The target is the bleomycin resistance protein from Lactobacillaceae.

Target sequence: MTIKRIAHASFKVTDMAKAVAYYCDGLGFTDKFELQDDQGRPWIKYLEITPGQFLELFYDPDNQPKATHGYDLDGFLHISLEVDDIQQTKRDLEAKGLAVDSEIKYGPDYSYQLWSSDPDGNQIEFMQYTGKSLQMR

Starting antibody Fv, with heavy (HC) and light (LC) chains each numbered sequentially: VH: EVQLVESGGGLVQPGGSLRLSCAASGYTFTNYGLNWVRQAPGKGLEWVGWIVIFIGYTTYAADFKRRFTFSLDTSKSTAYLQMNSLRAEDTAVYYCAKDPIPISPDDEPVGVWGQGTLVTVSS VL: DIQMTQSPSSLSASVGDRVTITCSASQDVVFNLNWYQQKPGKAPKVLIYFADNLESGVPSRFSGSGSGTDFTLTISSLQPEDFATYYCQQDFDEVSTFGQGTKVEIK

All structures and outcomes here come from computed predictions, and no affinity has been measured.

The first mutant combines LC p.Glu55Gln with LC p.Glu94Tyr and is expected to make little difference. LC position 55 has no stable target contact with either side chain. In CDR-L3, LC Glu94 makes a backbone hydrogen bond with target Lys132, whereas the tyrosine rests against target Gly131. Elsewhere, LC Asn32 gains a hydrogen bond to target Tyr106 and HC Asp99 loses one to target Tyr110, so the changes may cancel out. The starting design remains the current lead.

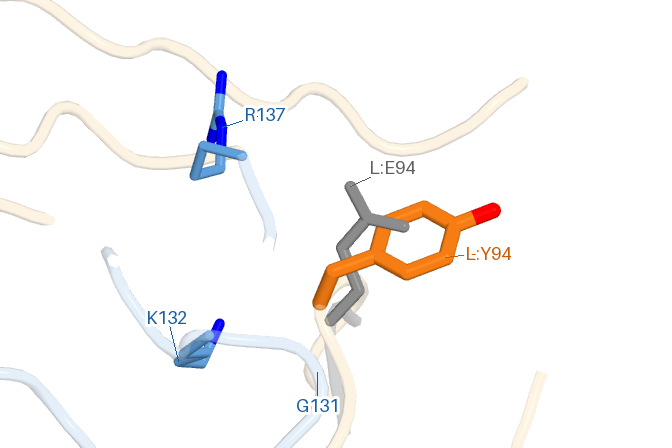
LC p.Glu94Tyr near target Gly131, Lys132 and Arg137, with the old side chain gray, the new one orange and target residues blue. Dashes in these pictures mark polar contacts in a single prediction; some don't hold up in repeat predictions, and the text doesn't count them.

Pairing LC p.Glu94Tyr with HC p.Glu108Asp is expected to hurt. The complex can no longer be modelled with confidence, although HC Glu108, in CDR-H3, has no lasting target contact to lose. Since the tyrosine is tolerated in the previous mutant, suspicion falls on the shorter HC side chain or on the combination.

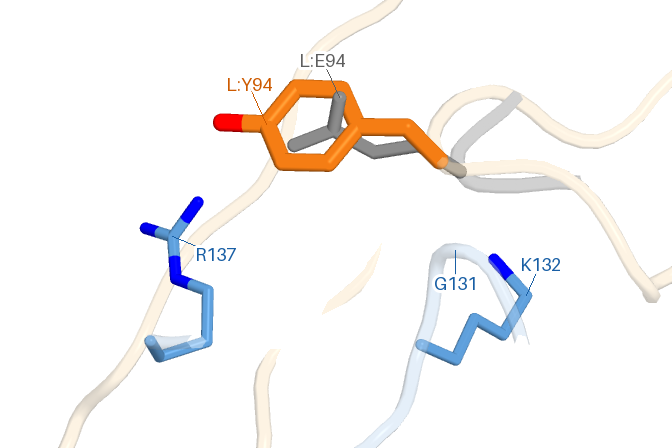
LC p.Glu94Tyr beside target Gly131, Lys132 and Arg137.

LC p.Val30Gln plus LC p.Asp91Ile is expected to hurt badly, and no reliable binding mode emerges. In the current lead, LC Val30 of CDR-L1 sits against target Gln87 and Tyr112, while LC Asp91 grazes target Tyr106 and Lys132. A longer, polar glutamine may fit the valine's spot poorly, and isoleucine removes a negative charge near a lysine. Either could be responsible.

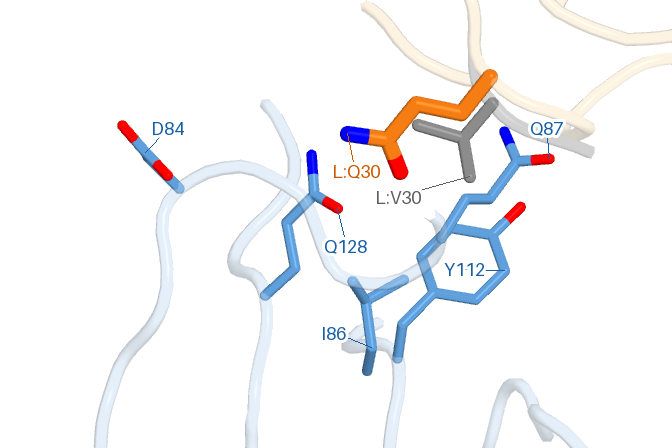
LC p.Val30Gln overlaid on the earlier pose, with target Gln87, Tyr112 and Gln128.

HC p.Asp99Glu together with LC p.Glu94Asp is expected to help. HC Glu99, in CDR-H3, preserves the aspartate's hydrogen bond and packing with target Tyr110. LC Asp94 trades the backbone hydrogen bond with target Lys132 for a salt bridge to target Arg137. Nearby, HC Val52 settles against target Tyr110 and HC Gly33 loses its backbone bond there, while a backbone bond with target Lys132 passes from LC Asp93 to LC Asp91. Both mutations keep their charge, so the gain plausibly comes from better placed carboxylates. This becomes the current lead.

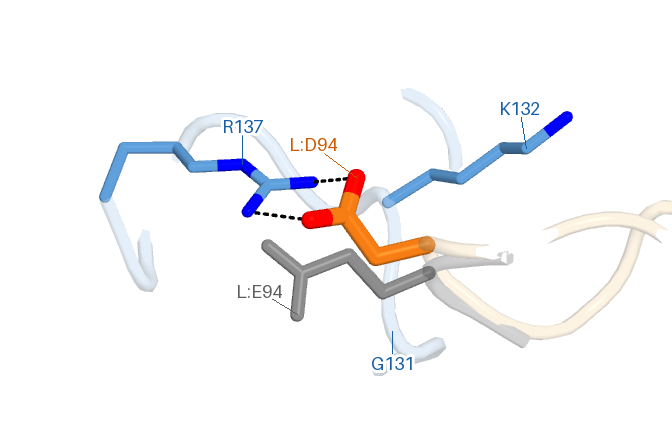
LC p.Glu94Asp with target Gly131, Lys132 and Arg137.

Adding HC p.Ile101Leu and LC p.Val30Gly is expected to hurt, so neither is kept. The leucine actually reaches more of the target, touching Pro108 and Tyr110 as well as the Tyr106 that HC Ile101 contacts. However, glycine gives up LC Val30's packing on target Gln87 and hardly reaches target Tyr112, and HC Val52 slips off target Tyr110. Lost packing and a more flexible CDR-L1 may outweigh anything the leucine adds.

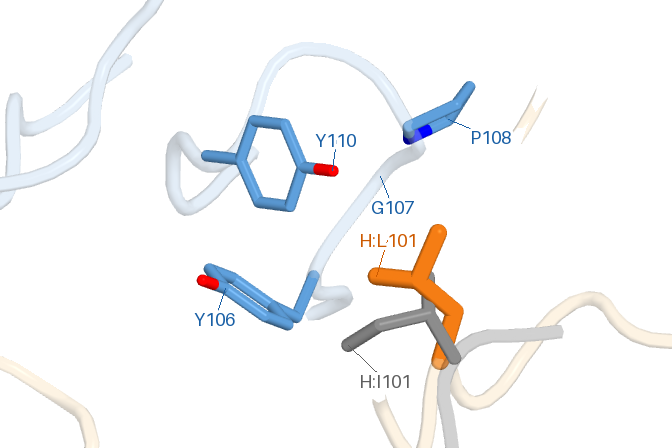
HC p.Ile101Leu among target Tyr106, Pro108 and Tyr110.

With LC p.Asn32Gly and LC p.Asp93Ile, the mutant is expected to hurt severely, and its placement on the target becomes uncertain. LC Asn32 packs against and hydrogen bonds to both target Tyr106 and Tyr112, with a backbone bond to the latter as well. LC Asp93 only skims target Gly131 and Lys132. Losing the asparagine's amide looks the likelier cause, though the two mutations are not separated.

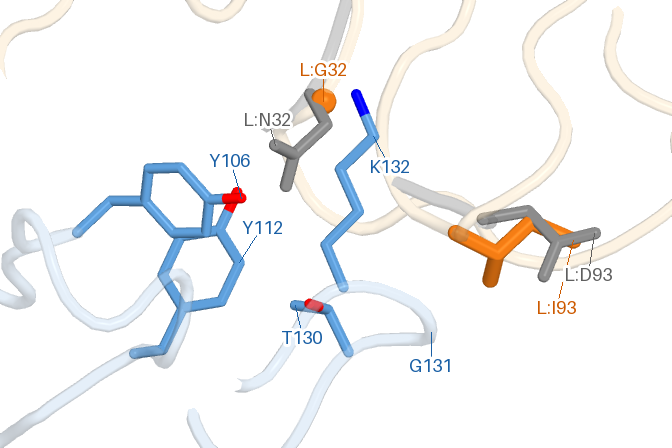
LC p.Asn32Gly and LC p.Asp93Ile overlaid on the earlier pose, with target Tyr106, Tyr112, Gly131 and Lys132.

HC p.Tyr57Glu with HC p.Glu99Leu is also expected to hurt a great deal. In CDR-H2, HC Tyr57 lies against target Arg137 and hydrogen bonds to it, and the glutamate substitutes a salt bridge. Leucine at HC position 99 cannot hydrogen bond through its side chain and loses touch with target Tyr110, as does HC Val52. The new charge pair apparently cannot make up for the ring packing and hydrogen bonds given away.

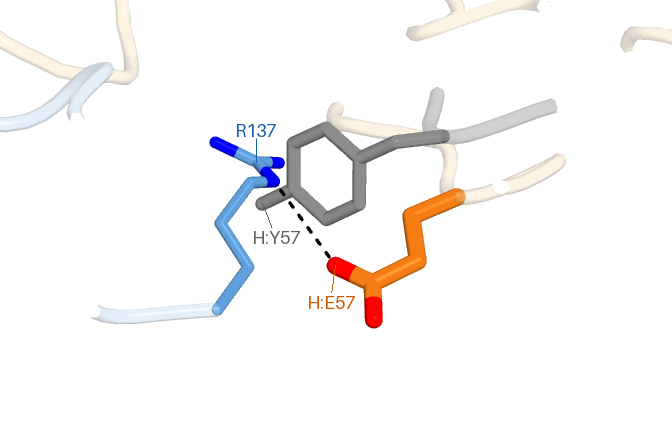
HC p.Tyr57Glu next to target Arg137.

The combination of HC p.Pro100Arg and LC p.Phe50Met is expected to help, and it takes over as the current lead. In CDR-L2, LC Phe50 contacts target Tyr106, while methionine reaches both Tyr106 and Tyr112. Its flexible, sulfur-containing side chain may adapt better to the two rings. HC position 100 has no persistent target contact before or after, so any contribution from it is probably indirect, perhaps through the shape of CDR-H3.

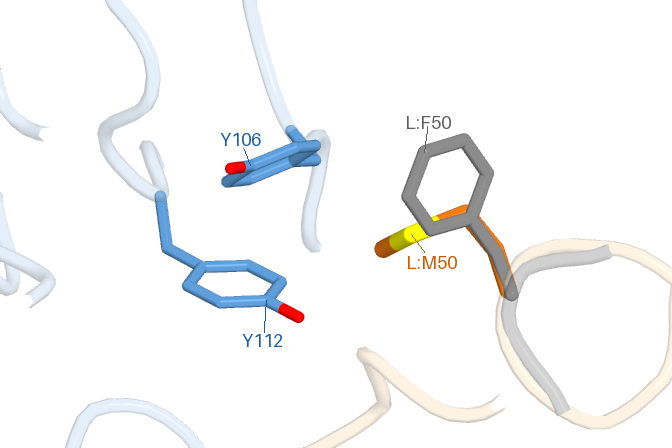
LC p.Phe50Met beside target Tyr106 and Tyr112.

Next come HC p.Val52Gly and LC p.Asp91Glu, which together are expected to help. HC Val52 by now only brushes target Tyr110, and glycine drops that contact. LC Glu91 gives up the aspartate's backbone bond with target Lys132 and lightly touches Tyr106 and Lys132. The gain is in CDR-H2, where HC Ile55 now meets target Leu134. Glycine may let that loop settle differently, but the contacts offer only a partial explanation. Both mutations join the current lead.

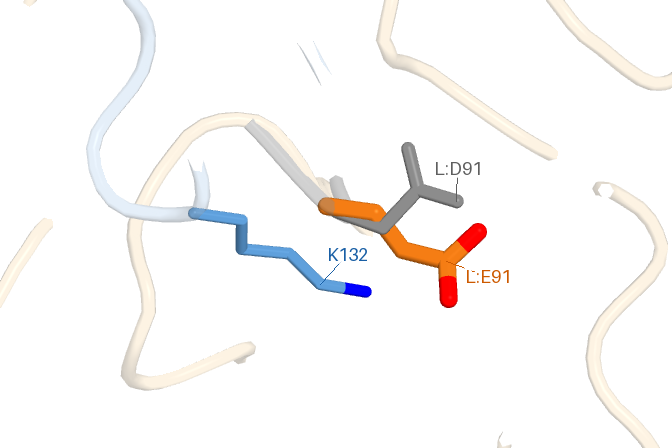
LC p.Asp91Glu near target Lys132.

Reverting two positions with LC p.Met50Phe and LC p.Glu91Asp is expected to hurt. Phenylalanine here touches the same target tyrosines as methionine, aspartate makes the same faint contacts as glutamate, and HC Tyr57 even picks up target Leu134. The contacts do not account for the decline, and the current lead stands.

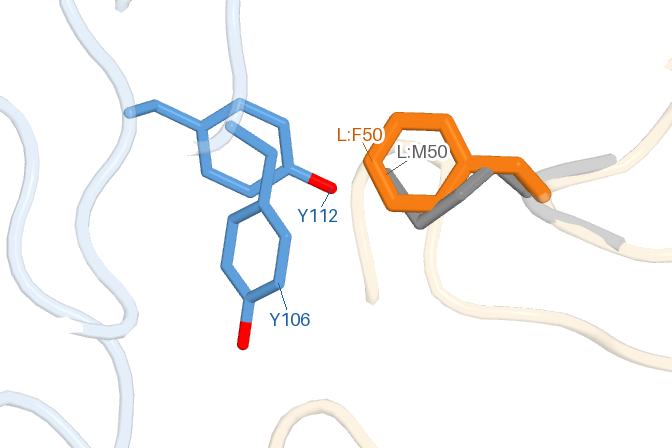
LC p.Met50Phe with target Tyr106 and Tyr112.

A mutant carrying HC p.Ile55Tyr and LC p.Phe92Met is expected to hurt substantially. The tyrosine still touches target Leu134, as HC Ile55 does. In CDR-L3, methionine retains the main-chain hydrogen bond to target Gly131 but loses LC Phe92's packing on target Thr130. The missing flat ring, the extra bulk in CDR-H2, or both could be the problem.

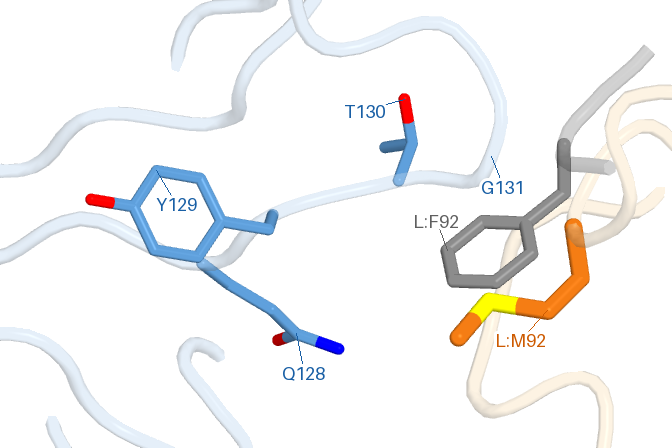
LC p.Phe92Met along target Gln128, Tyr129, Thr130 and Gly131.

At the same positions, HC p.Ile55Phe and LC p.Phe92Leu are likewise expected to hurt heavily. Both keep their predecessors' contacts, including the packing on target Thr130, so losing that contact cannot explain both results. This time HC Trp50 comes off target Tyr110, and LC Asn32 stops packing on target Tyr106. Both mutants add a ring at HC position 55 and remove one at LC position 92, which suggests that shape matters beyond simply making contact.

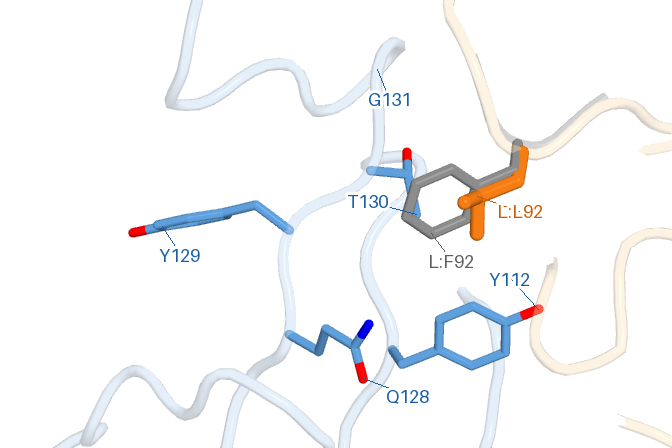
LC p.Phe92Leu with target Tyr112, Thr130 and Gly131.

Combining HC p.Pro109Glu with LC p.Met50Phe is expected to hurt. HC position 109 makes no regular target contact in either form, though replacing proline could loosen CDR-H3. Phenylalanine keeps target Tyr106 but loses the methionine's contact with Tyr112. Both reversions to phenylalanine fare worse, which supports methionine here, although each comes with a second mutation.

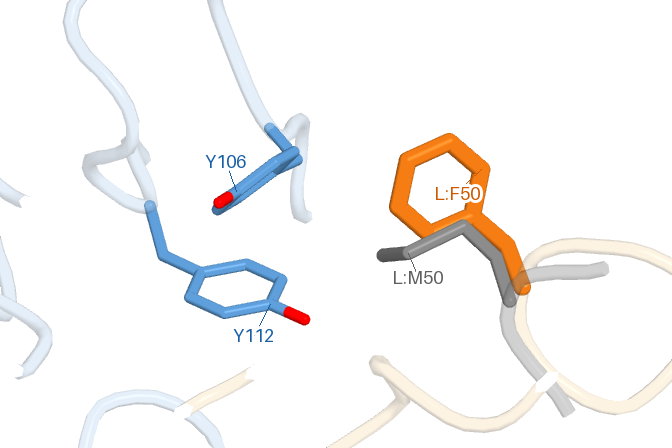
LC p.Met50Phe against target Tyr106 and Tyr112.

LC p.Asn32Ala alongside LC p.Asp94Tyr is expected to hurt sharply, leaving no trustworthy model of the complex. Alanine lacks the amide that LC Asn32 offers target Tyr106 and Tyr112. LC Asp94 has only glancing contact with target Gly131, Lys132 and Arg137 in the current lead, and tyrosine at that position is tolerated in one earlier mutant. The asparagine is therefore the stronger suspect.

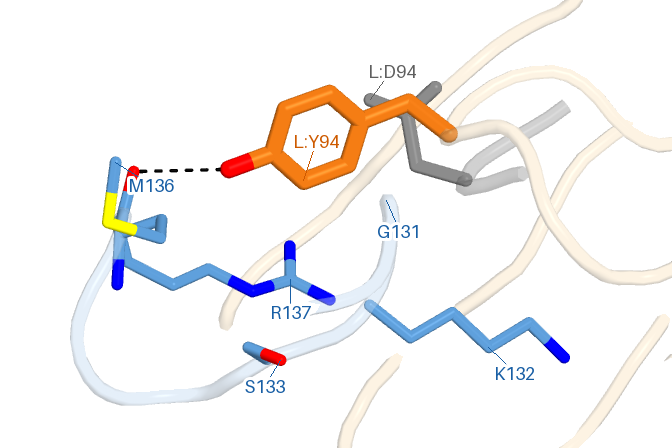
LC p.Asp94Tyr near target Gly131, Lys132 and Arg137.

The best design overall is the lead established by HC p.Val52Gly and LC p.Asp91Glu, which also carries HC p.Asp99Glu, HC p.Pro100Arg, LC p.Phe50Met and LC p.Glu94Asp. It is predicted to be far better than the start, with a confidently modelled interface.

Final sequence: VH: EVQLVESGGGLVQPGGSLRLSCAASGYTFTNYGLNWVRQAPGKGLEWVGWIGIFIGYTTYAADFKRRFTFSLDTSKSTAYLQMNSLRAEDTAVYYCAKERIPISPDDEPVGVWGQGTLVTVSS VL: DIQMTQSPSSLSASVGDRVTITCSASQDVVFNLNWYQQKPGKAPKVLIYMADNLESGVPSRFSGSGSGTDFTLTISSLQPEDFATYYCQQEFDDVSTFGQGTKVEIK

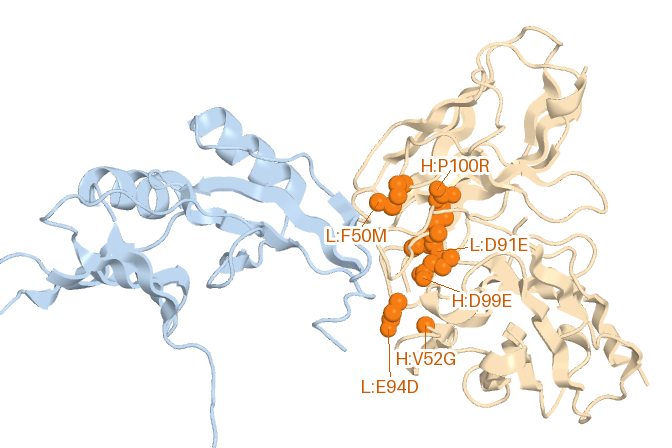
The final complex, with the target pale blue, the binder pale orange and side chains that differ from the start as orange spheres.

The predictions favor a binder built around the target's strand tyrosines. For target Tyr106 and Tyr112, they favor a small hydrogen-bonding amide at LC Asn32 and a flexible hydrophobe at LC Met50. Next to these, compact LC Val30 and aromatic LC Phe31 cover target Gln87 and Tyr112, while LC Ser67 hydrogen bonds to Gln87. Target Tyr110 and Lys132 suit the ring of HC Trp50 and the acid of HC Glu99, which in the final model hydrogen bonds to the tyrosine and forms a salt bridge with the lysine.

On the target's C-terminal loop, the favored partners are aromatic LC Phe92 at Thr130 and Gly131, branched HC Ile55 at Leu134, and HC Tyr57 at Arg137. The best design also has acids at LC positions 91, 93 and 94, though the LC Asp94 salt bridge does not persist.

The predictions argue against stripping the amide from LC Asn32, making HC Glu99 hydrophobic, replacing LC Val30 with glycine or glutamine, and combining an aromatic at HC position 55 with a nonaromatic at LC position 92. Because every mutant pairs two mutations, these preferences for individual positions remain inferences.